# Exploring a minibinder for Can f 2, one mutation at a time

The target is the minor allergen Can f 2: MQLLLLTVGLALICGLQAQEGNHEEPQGGLEELSGRWHSVALASNKSDLIKPWGHFRVFIHSMSAKDGNLHGDILIPQDGQCEKVSLTAFKTATSNKFDLEYWGHNDLYLAEVDPKSYLILYMINQYNDDTSLVAHLMVRDLSRQQDFLPAFESVCEDIGLHKDQIVVLSDDDRCQGSRD

The starting minibinder is: QDIRDYDGGRADVAILEQLAQIAVRAEDPEAEAEKAREKVREVLREKGKSEEYIEKALELLEVVLERAREAQ

Predicted complex (target, then binder):
Amino acid sequence: MQLLLLTVGLALICGLQAQEGNHEEPQGGLEELSGRWHSVALASNKSDLIKPWGHFRVFIHSMSAKDGNLHGDILIPQDGQCEKVSLTAFKTATSNKFDLEYWGHNDLYLAEVDPKSYLILYMINQYNDDTSLVAHLMVRDLSRQQDFLPAFESVCEDIGLHKDQIVVLSDDDRCQGSRD
Amino acid sequence: QDIRDYDGGRADVAILEQLAQIAVRAEDPEAEAEKAREKVREVLREKGKSEEYIEKALELLEVVLERAREAQ
Repeated sequence: MQLLLLTVGLALICGLQAQEGNHEEPQGGLEELSGRWHSVALASNKSDLIKPWGHFRVFIHSMSAKDGNLHGDILIPQDGQCEKVSLTAFKTATSNKFDLEYWGHNDLYLAEVDPKSYLILYMINQYNDDTSLVAHLMVRDLSRQQDFLPAFESVCEDIGLHKDQIVVLSDDDRCQGSRD
Repeated sequence: QDIRDYDGGRADVAILEQLAQIAVRAEDPEAEAEKAREKVREVLREKGKSEEYIEKALELLEVVLERAREAQ
């Protein structure tokens, strides 16, 4: 009974959104980030976070926006398999800044956004008494990934990272074996 | 003790962190935290995890709940 009611509730929400297609969108522009994304590169001042088995060595599958919040499905590699985990980055009073709980607290910033091609974000992570910086380049189309690496290097420089702290991901890194 | 010493895998830790974030933002955070504890027990038992594993996961949930409250 309760599971059925929750399932019906989700379907009604989706139906109401379709029925209300002319209504105001949550947060202008964020809905354009919805859909599939592919991780291209990571950067950090703490290399252990982005090396294999690092806590930020994770890969975007998809995003959506709802009520001004960002919802992301990420792929977390474990034992030759990839676990899909849903995360929510909650809006704050500062536009382009979100709160995310993942391996501690993260101040997440959207640094560069082209909804049709690439997205660069970075996080200031606080894990116990440690503060770390992690940046992430994702793209819509992996065949174009080289096009956006210069922009990623520029953002990394602006936030205090060096290009030697960038790891460019390969197909083996992106949980390729668990893809549909 | 550092909560990241928990030997439960990165995906399980991420799920606990999400449960904590949802609970502290709820209209009744204590009620949601209790629901989260019950959910952790149920799901991990269904996955066949030991009672020792579940006890450590619940300890981690308490730590991440406190962290999320402080971030409010």

Every structure and binding change described here is a computer model's prediction, not a measurement.

## p.Gln18His

Gln18, in the binder's first helix, rests against target Leu87 and hydrogen bonds to the backbone of Thr88 and Glu101. Does histidine here bind more tightly or more loosely than the working design, our starting sequence?

Prediction: Far more loosely.

The model cannot place this variant with confidence. Histidine's rigid ring probably cannot reproduce the backbone hydrogen bonds of glutamine's flexible amide.

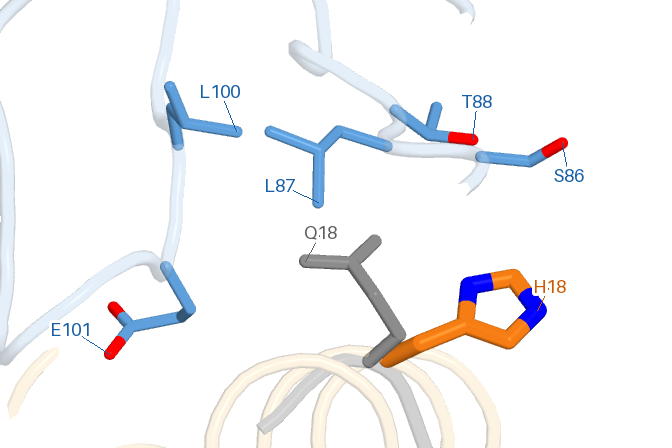
p.Gln18His laid onto the earlier pose near target Leu87, Thr88 and Glu101, with the old side chain gray, the new one orange and target residues blue. Each close-up shows one of several predicted models, with close polar atoms joined by dashes; the text goes by what most predictions agree on, which may be fewer bonds.

## p.Ala11Arg

Binder Ala11, also in helix 1, sits against target Ile76 and Glu83. Which binds more tightly, the arginine variant or the working design?

Prediction: The working design, by a wide margin.

No reliable binding arrangement emerges. Arginine could in principle pair with Glu83, but it may be too large for a space that a methyl group occupies.

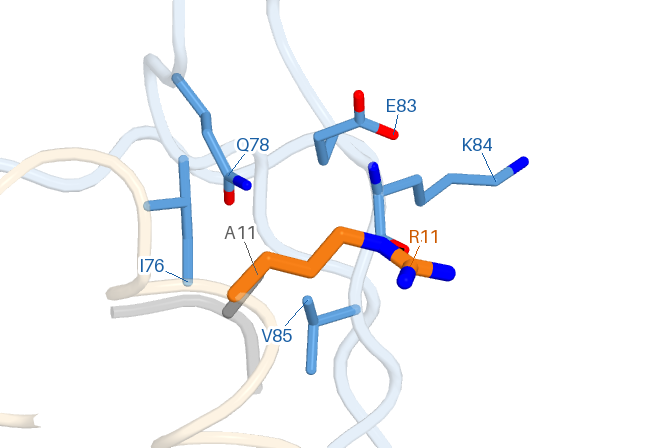
p.Ala11Arg beside target Ile76, Gln78, Glu83 and Val85.

## p.Arg25Trp

Farther along helix 1, Arg25 leans on target Phe90 and forms a salt bridge with Asp99. Before tryptophan goes on the order sheet, does it hurt binding?

Prediction: Yes, binding suffers.

Trp25 still touches Phe90, but the salt bridge is gone. The binder shifts, rearranging several hydrogen bonds and bringing its Asp12 near the similarly charged target Glu83. With so much moving, the cause is hard to isolate.

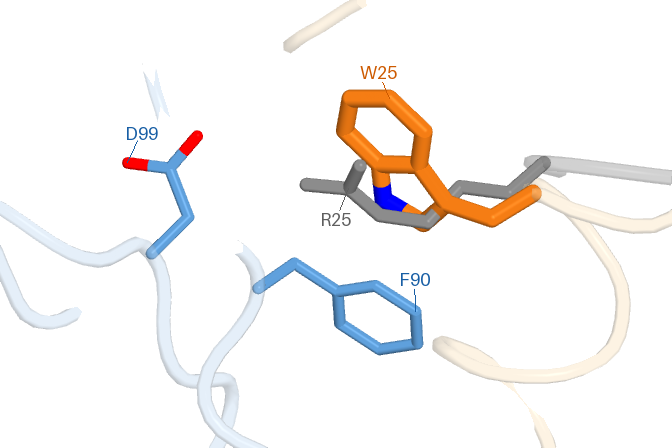
p.Arg25Trp with target Phe90 and Asp99.

## p.Arg25Lys

Lysine preserves the positive charge with which binder Arg25, lying against target Phe90, engages Asp99. Is binding tighter or looser?

Prediction: Looser than the working design.

Lys25 keeps the Phe90 contact but makes no salt bridge. Its shorter reach may explain why the same charge fails to give the same interaction.

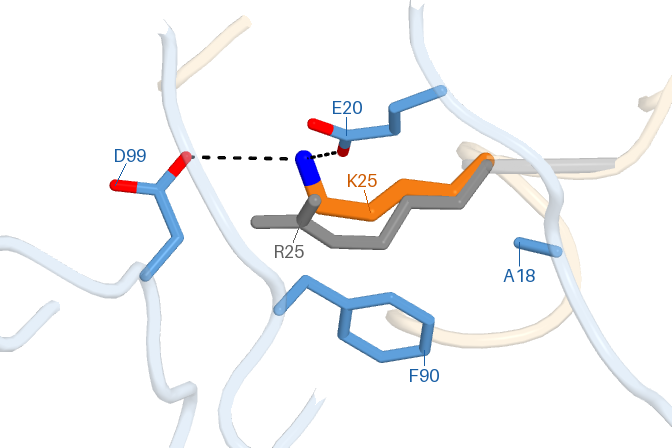
p.Arg25Lys near target Phe90 and Asp99, with the old binder laid onto the new pose.

## p.Ala11Leu

Leucine offers more hydrophobic surface where binder Ala11 meets target Ile76 and Glu83. Which is the tighter binder, this variant or the working design?

Prediction: The working design, by far.

As with arginine, the model finds no convincing complex. Two chemically different replacements faring so badly suggests that space is limited here.

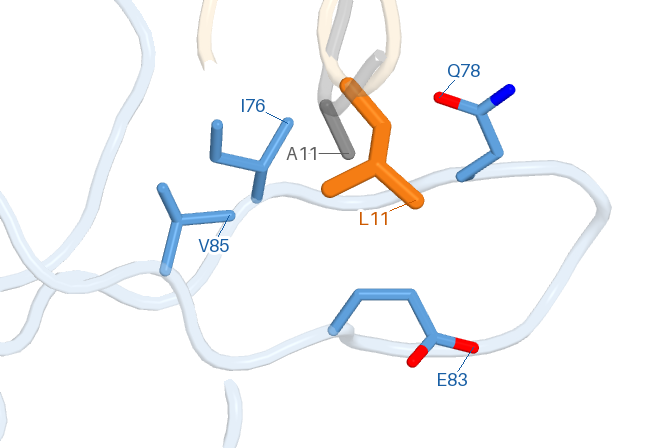
p.Ala11Leu among target Ile76, Gln78, Glu83 and Val85.

## p.Val13Ile

Val13, in the binder's first helix, only grazes target Trp103. Does adding one carbon to make isoleucine hurt binding?

Prediction: No, it helps a great deal.

Ile13 brushes both His55 and Trp103, and the binder settles into a shifted pose. Binder Lys47, in helix 2, gains a salt bridge with target Glu83, although binder Asp12 also approaches that negative charge. The light contacts of Ile13 hardly explain so large a gain, so the repositioning may matter more. The working design now carries p.Val13Ile.

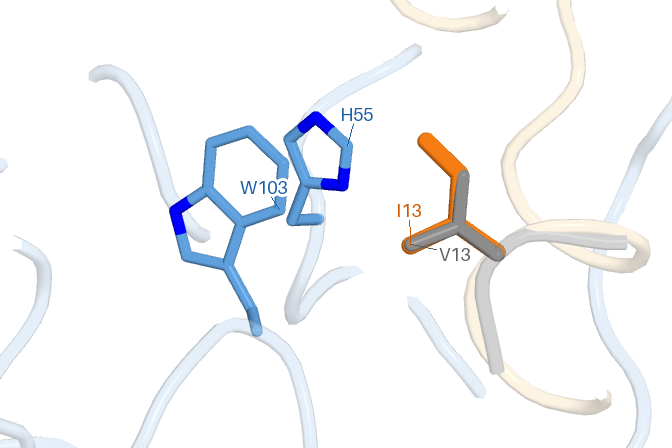
p.Val13Ile next to target His55 and Trp103.

## p.Glu17Gln

Glu17, midway along binder helix 1, lies against target Glu101 and Tyr102 and hydrogen bonds to the backbone of Trp103 and Gly104. Does neutral glutamine tighten or loosen binding?

Prediction: It loosens it.

Gln17 keeps most of these contacts but loses the bond to Gly104, while binder Arg10 gains a contact with target Gly54. A carboxylate has two oxygens to accept hydrogen bonds and an amide only one, which probably makes glutamate the better partner for this loop.

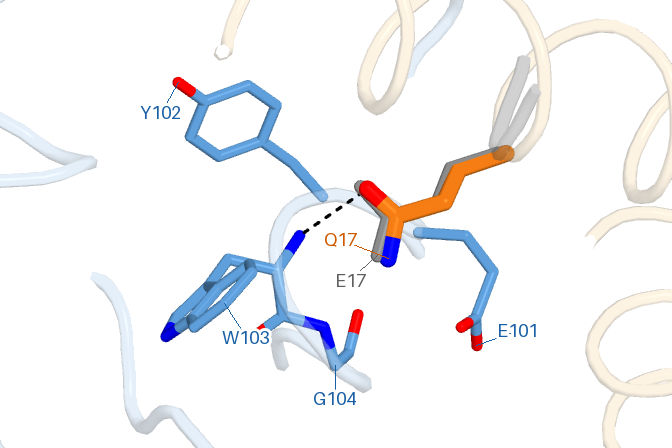
p.Glu17Gln along target Glu101, Tyr102, Trp103 and Gly104.

## p.Arg10Ser

Near the start of helix 1, binder Arg10 contacts target Trp53 and His55 and hydrogen bonds to the backbone of Gly54 and Pro77. Its own backbone bonds to Gln78. Which binds better, the serine variant or the working design?

Prediction: The working design, by a long way.

Ser10 retains only the bond to Gln78. Binder Asp12 gains a backbone bond to Gln78 too and no longer crowds Glu83, but this apparently cannot replace a long side chain that ties together two parts of the target.

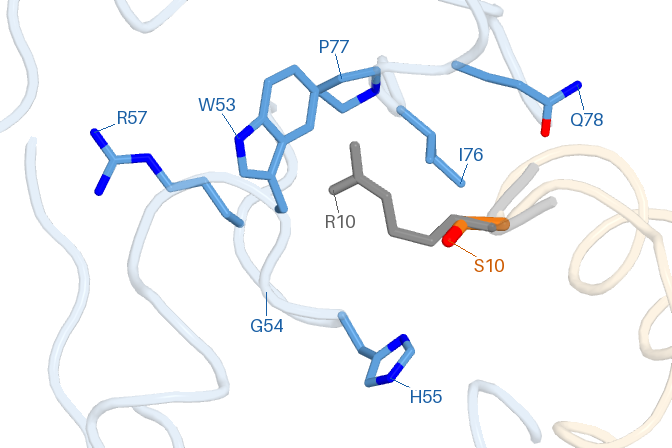
p.Arg10Ser with target Trp53, Gly54, His55, Pro77 and Gln78.

## p.Ala68Leu

Ala68, in the binder's third helix, has no consistent contact with the target. Would ordering leucine here cost any binding?

Prediction: No, binding improves.

Leu68 reaches target Glu101. It plausibly covers the nonpolar stem of that side chain, adding contact where alanine falls short. The working design becomes p.Val13Ile/p.Ala68Leu.

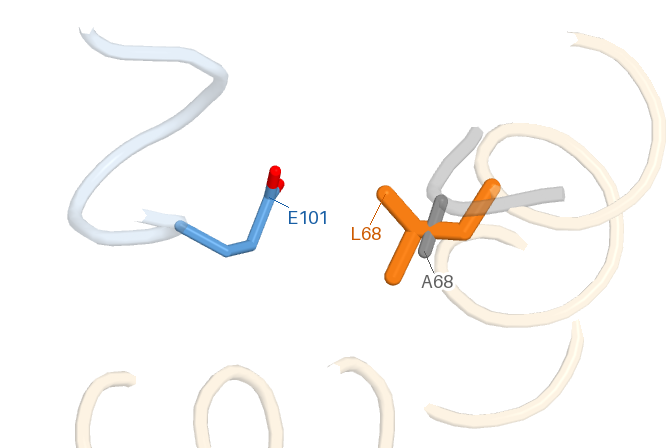
p.Ala68Leu and target Glu101.

## p.Ala11Lys

Binder Ala11 still nestles against target Ile76 and Glu83. Does a slender, positively charged lysine make binding tighter or looser?

Prediction: Looser than the working design.

Lys11 forms a salt bridge with Glu83, touches Val85 and bonds to Gln78 through its backbone. Two like-charge encounters elsewhere also disappear. However, the Ile76 contact is lost, and binder Ile15 no longer touches Val85. The new charge pair seems not to repay the disturbed packing.

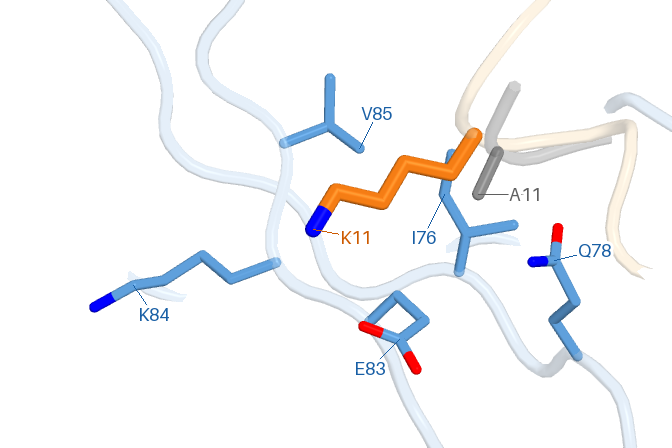
p.Ala11Lys among target Ile76, Gln78, Glu83 and Val85.

## p.Gln18His on the updated design

Binder Gln18 now rests on target Leu87 and hydrogen bonds to the Thr88 backbone. In this setting, does the histidine variant or the working design bind more tightly?

Prediction: The working design, and the gap is large.

Again the model cannot settle on a trustworthy complex. Seeing this in two backgrounds strengthens the inference that glutamine's shape and hydrogen bonding suit this target strand.

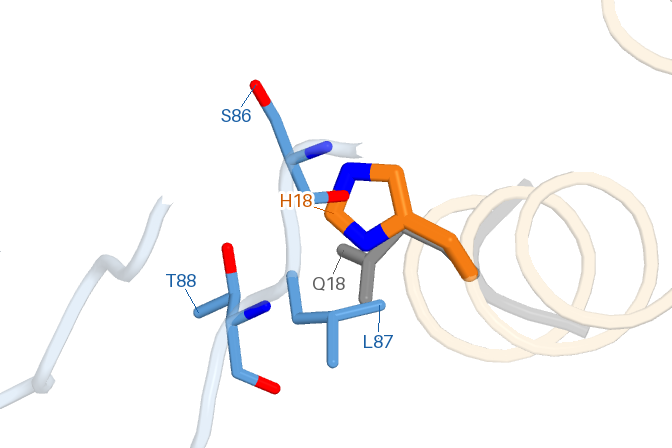
p.Gln18His laid onto the earlier pose beside target Ser86, Leu87 and Thr88.

## p.Glu17Leu

Binder Glu17 bonds to the backbone of target Trp103 and Gly104 and touches Tyr102, but it also lies against the negative Glu101. Does swapping in uncharged leucine hurt?

Prediction: Yes, binding weakens.

Leu17 contacts Tyr102 and Trp103 but makes neither hydrogen bond. Binder Arg10 loses its contact with His55 and binder Arg67 its salt bridge with Glu101, though binder Asp2 gains a bond to Tyr127. As with glutamine, the backbone bonds appear to be worth more than relief from charge repulsion.

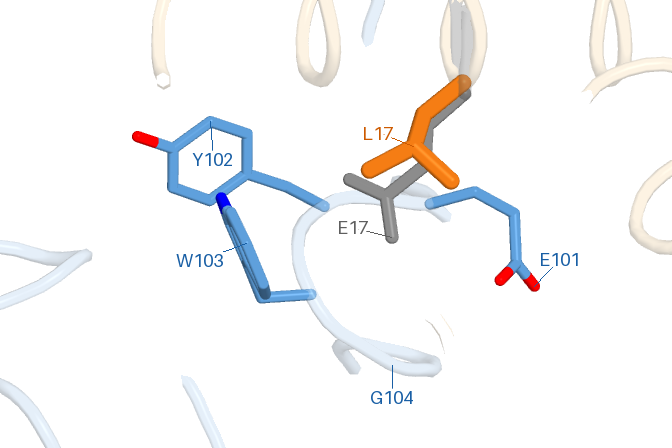
p.Glu17Leu along target Glu101, Tyr102, Trp103 and Gly104.

## p.Arg25Lys on the updated design

Binder Arg25 still contacts target Phe90 and pairs with Asp99. With p.Val13Ile/p.Ala68Leu in place, does lysine bind more tightly or more loosely?

Prediction: Neither; it binds about as well.

Lys25 again keeps Phe90 and loses the salt bridge, this time without an evident penalty. Perhaps the improved interface depends less on that bridge, though the contacts do not settle it. The working design keeps arginine.

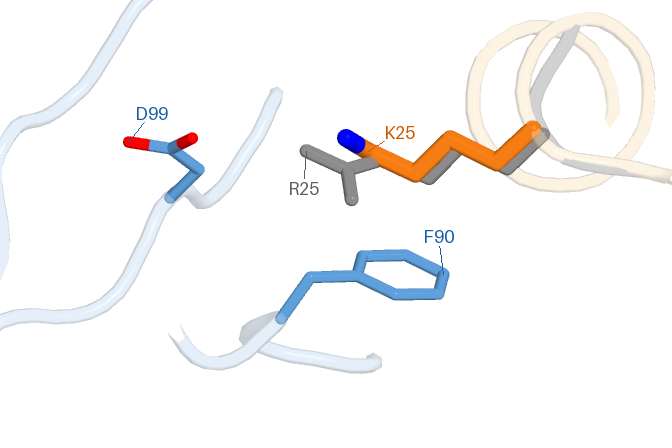
p.Arg25Lys with target Phe90 and Asp99.

## p.Arg4Met

Arg4, in the binder's opening loop, lies against target Trp103 and Tyr127. Compare the methionine variant with the working design: which binds more tightly?

Prediction: Neither; they look equivalent.

Met4 gives up Trp103 but stays against Tyr127 and bonds to it through the backbone, while binder Arg10 gains contact with target Pro77. Positive charge seems dispensable here. With no clear gain, Arg4 stays.

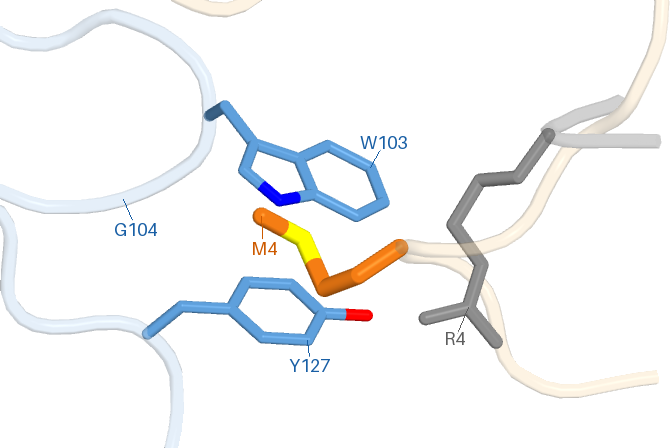
p.Arg4Met near target Trp103 and Tyr127, with the old binder laid onto the new pose.

## p.Ala11Pro

Proline is a compact replacement for binder Ala11, which touches target Ile76 and Glu83. If it goes on the order sheet, does binding suffer?

Prediction: Yes, severely.

Pro11 keeps both contacts and adds Gln78, and binder Gly8 gains a backbone bond to Gln78. These contacts do not explain the drop. Proline's ring may strain the helix or fit poorly in a spot where every larger residue tried has been predicted to bind worse.

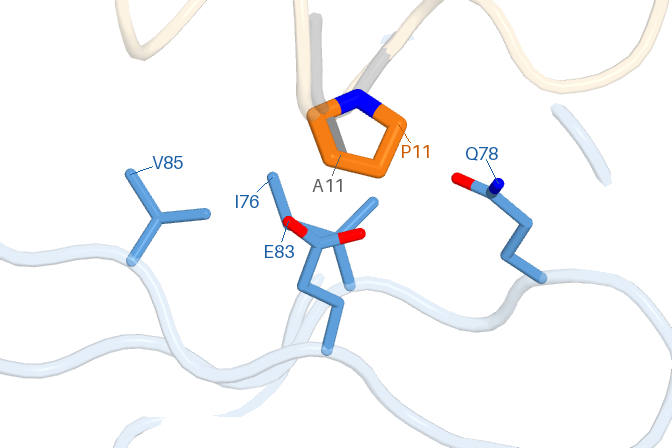
p.Ala11Pro among target Ile76, Gln78, Glu83 and Val85.

## p.Asp7Ser

At the start of helix 1, binder Asp7 touches target Gln78 and bonds to the backbone of Asp79, close to that residue's negative charge. Is the serine variant tighter or looser?

Prediction: Neither; binding is about the same.

Ser7 has no lasting target contact. Losing a hydrogen bond and losing a repulsion may roughly cancel, or this position may simply contribute little. Asp7 remains in the working design.

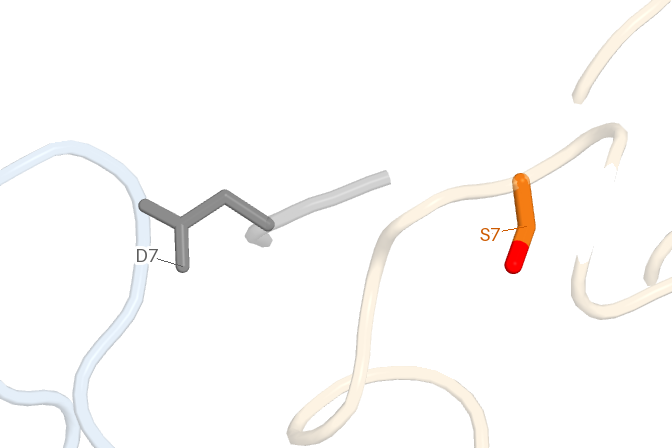
p.Asp7Ser with the old binder laid onto the new pose, and no target residue close enough to be drawn.

## p.Arg67Asn

Binder Arg67, in helix 3, forms a salt bridge with target Glu101. Which binds better, the asparagine variant or the working design?

Prediction: They look about equal.

The shorter, neutral Asn67 makes no persistent contact with the target. The bridge probably adds little, as is common for charge pairs exposed to water. The mutation is not carried forward.

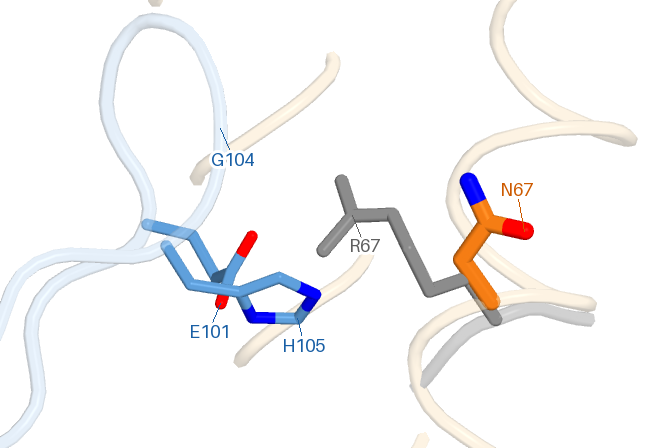
p.Arg67Asn near target Glu101, Gly104 and His105.

## p.Arg25Phe

Phenylalanine would put an aromatic ring where binder Arg25 meets target Phe90 and Asp99. Does that hurt binding?

Prediction: Yes, binding declines.

Phe25 holds on to neither residue. Since lysine is tolerated in this background without the salt bridge, losing Phe90 may be part of the cost. Tryptophan keeps that contact and still fares worse in the starting design, so rigid rings may simply suit this spot less than flexible, positive chains.

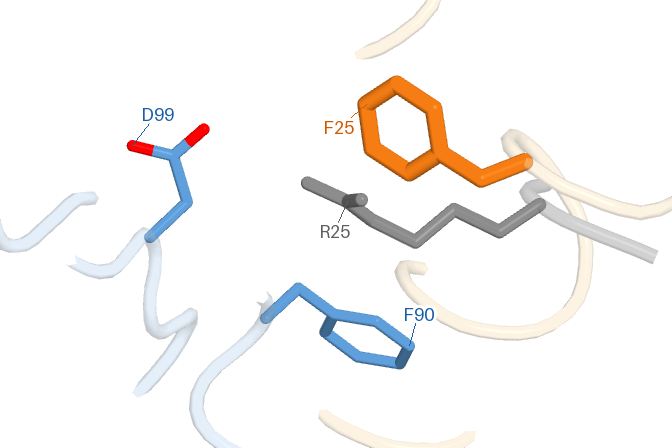
p.Arg25Phe with target Phe90 and Asp99.

## The resulting design

The best design overall is p.Val13Ile/p.Ala68Leu: QDIRDYDGGRADIAILEQLAQIAVRAEDPEAEAEKAREKVREVLREKGKSEEYIEKALELLEVVLERLREAQ

Its interface is modelled with confidence, and it is predicted to bind far better than the starting minibinder.

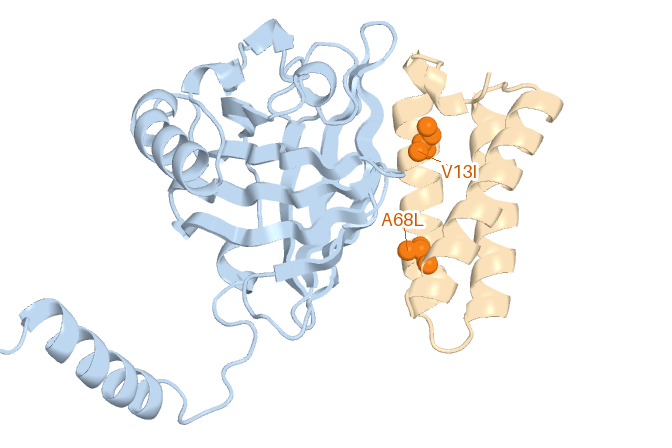
The final complex, with the target pale blue, the binder pale orange and the side chains that differ from the start as orange spheres.

## What Can f 2 wants from a binder

The predictions favor an interface carried by helix 1, with polar side chains that bond to the target's backbone. Binder position 10 wants arginine's reach toward target Trp53, Gly54, His55 and Pro77. Position 17 wants a carboxylate for the backbone of Trp103 and Gly104, even with Glu101 nearby. Position 18 prefers glutamine to histidine beside Leu87 and Thr88.

Between these anchors, the model favors a small alanine at 11, against target Ile76 and Glu83. Extra hydrophobic bulk is predicted to help at 13, where isoleucine meets Trp103, and at 68, where leucine reaches Glu101. Position 25 suits a flexible, positive side chain beside Phe90 and Asp99, with arginine the safer choice. Binder positions 4, 7 and 67 each tolerate the one substitution tried.

The predictions argue against bulk or proline at 11, aromatic rings at 25, and shortening or neutralizing the anchors at 10 and 17. They also caution against judging a variant by its salt bridges alone: gaining one at 11 accompanies weaker predicted binding, while losing one at 67 makes little difference.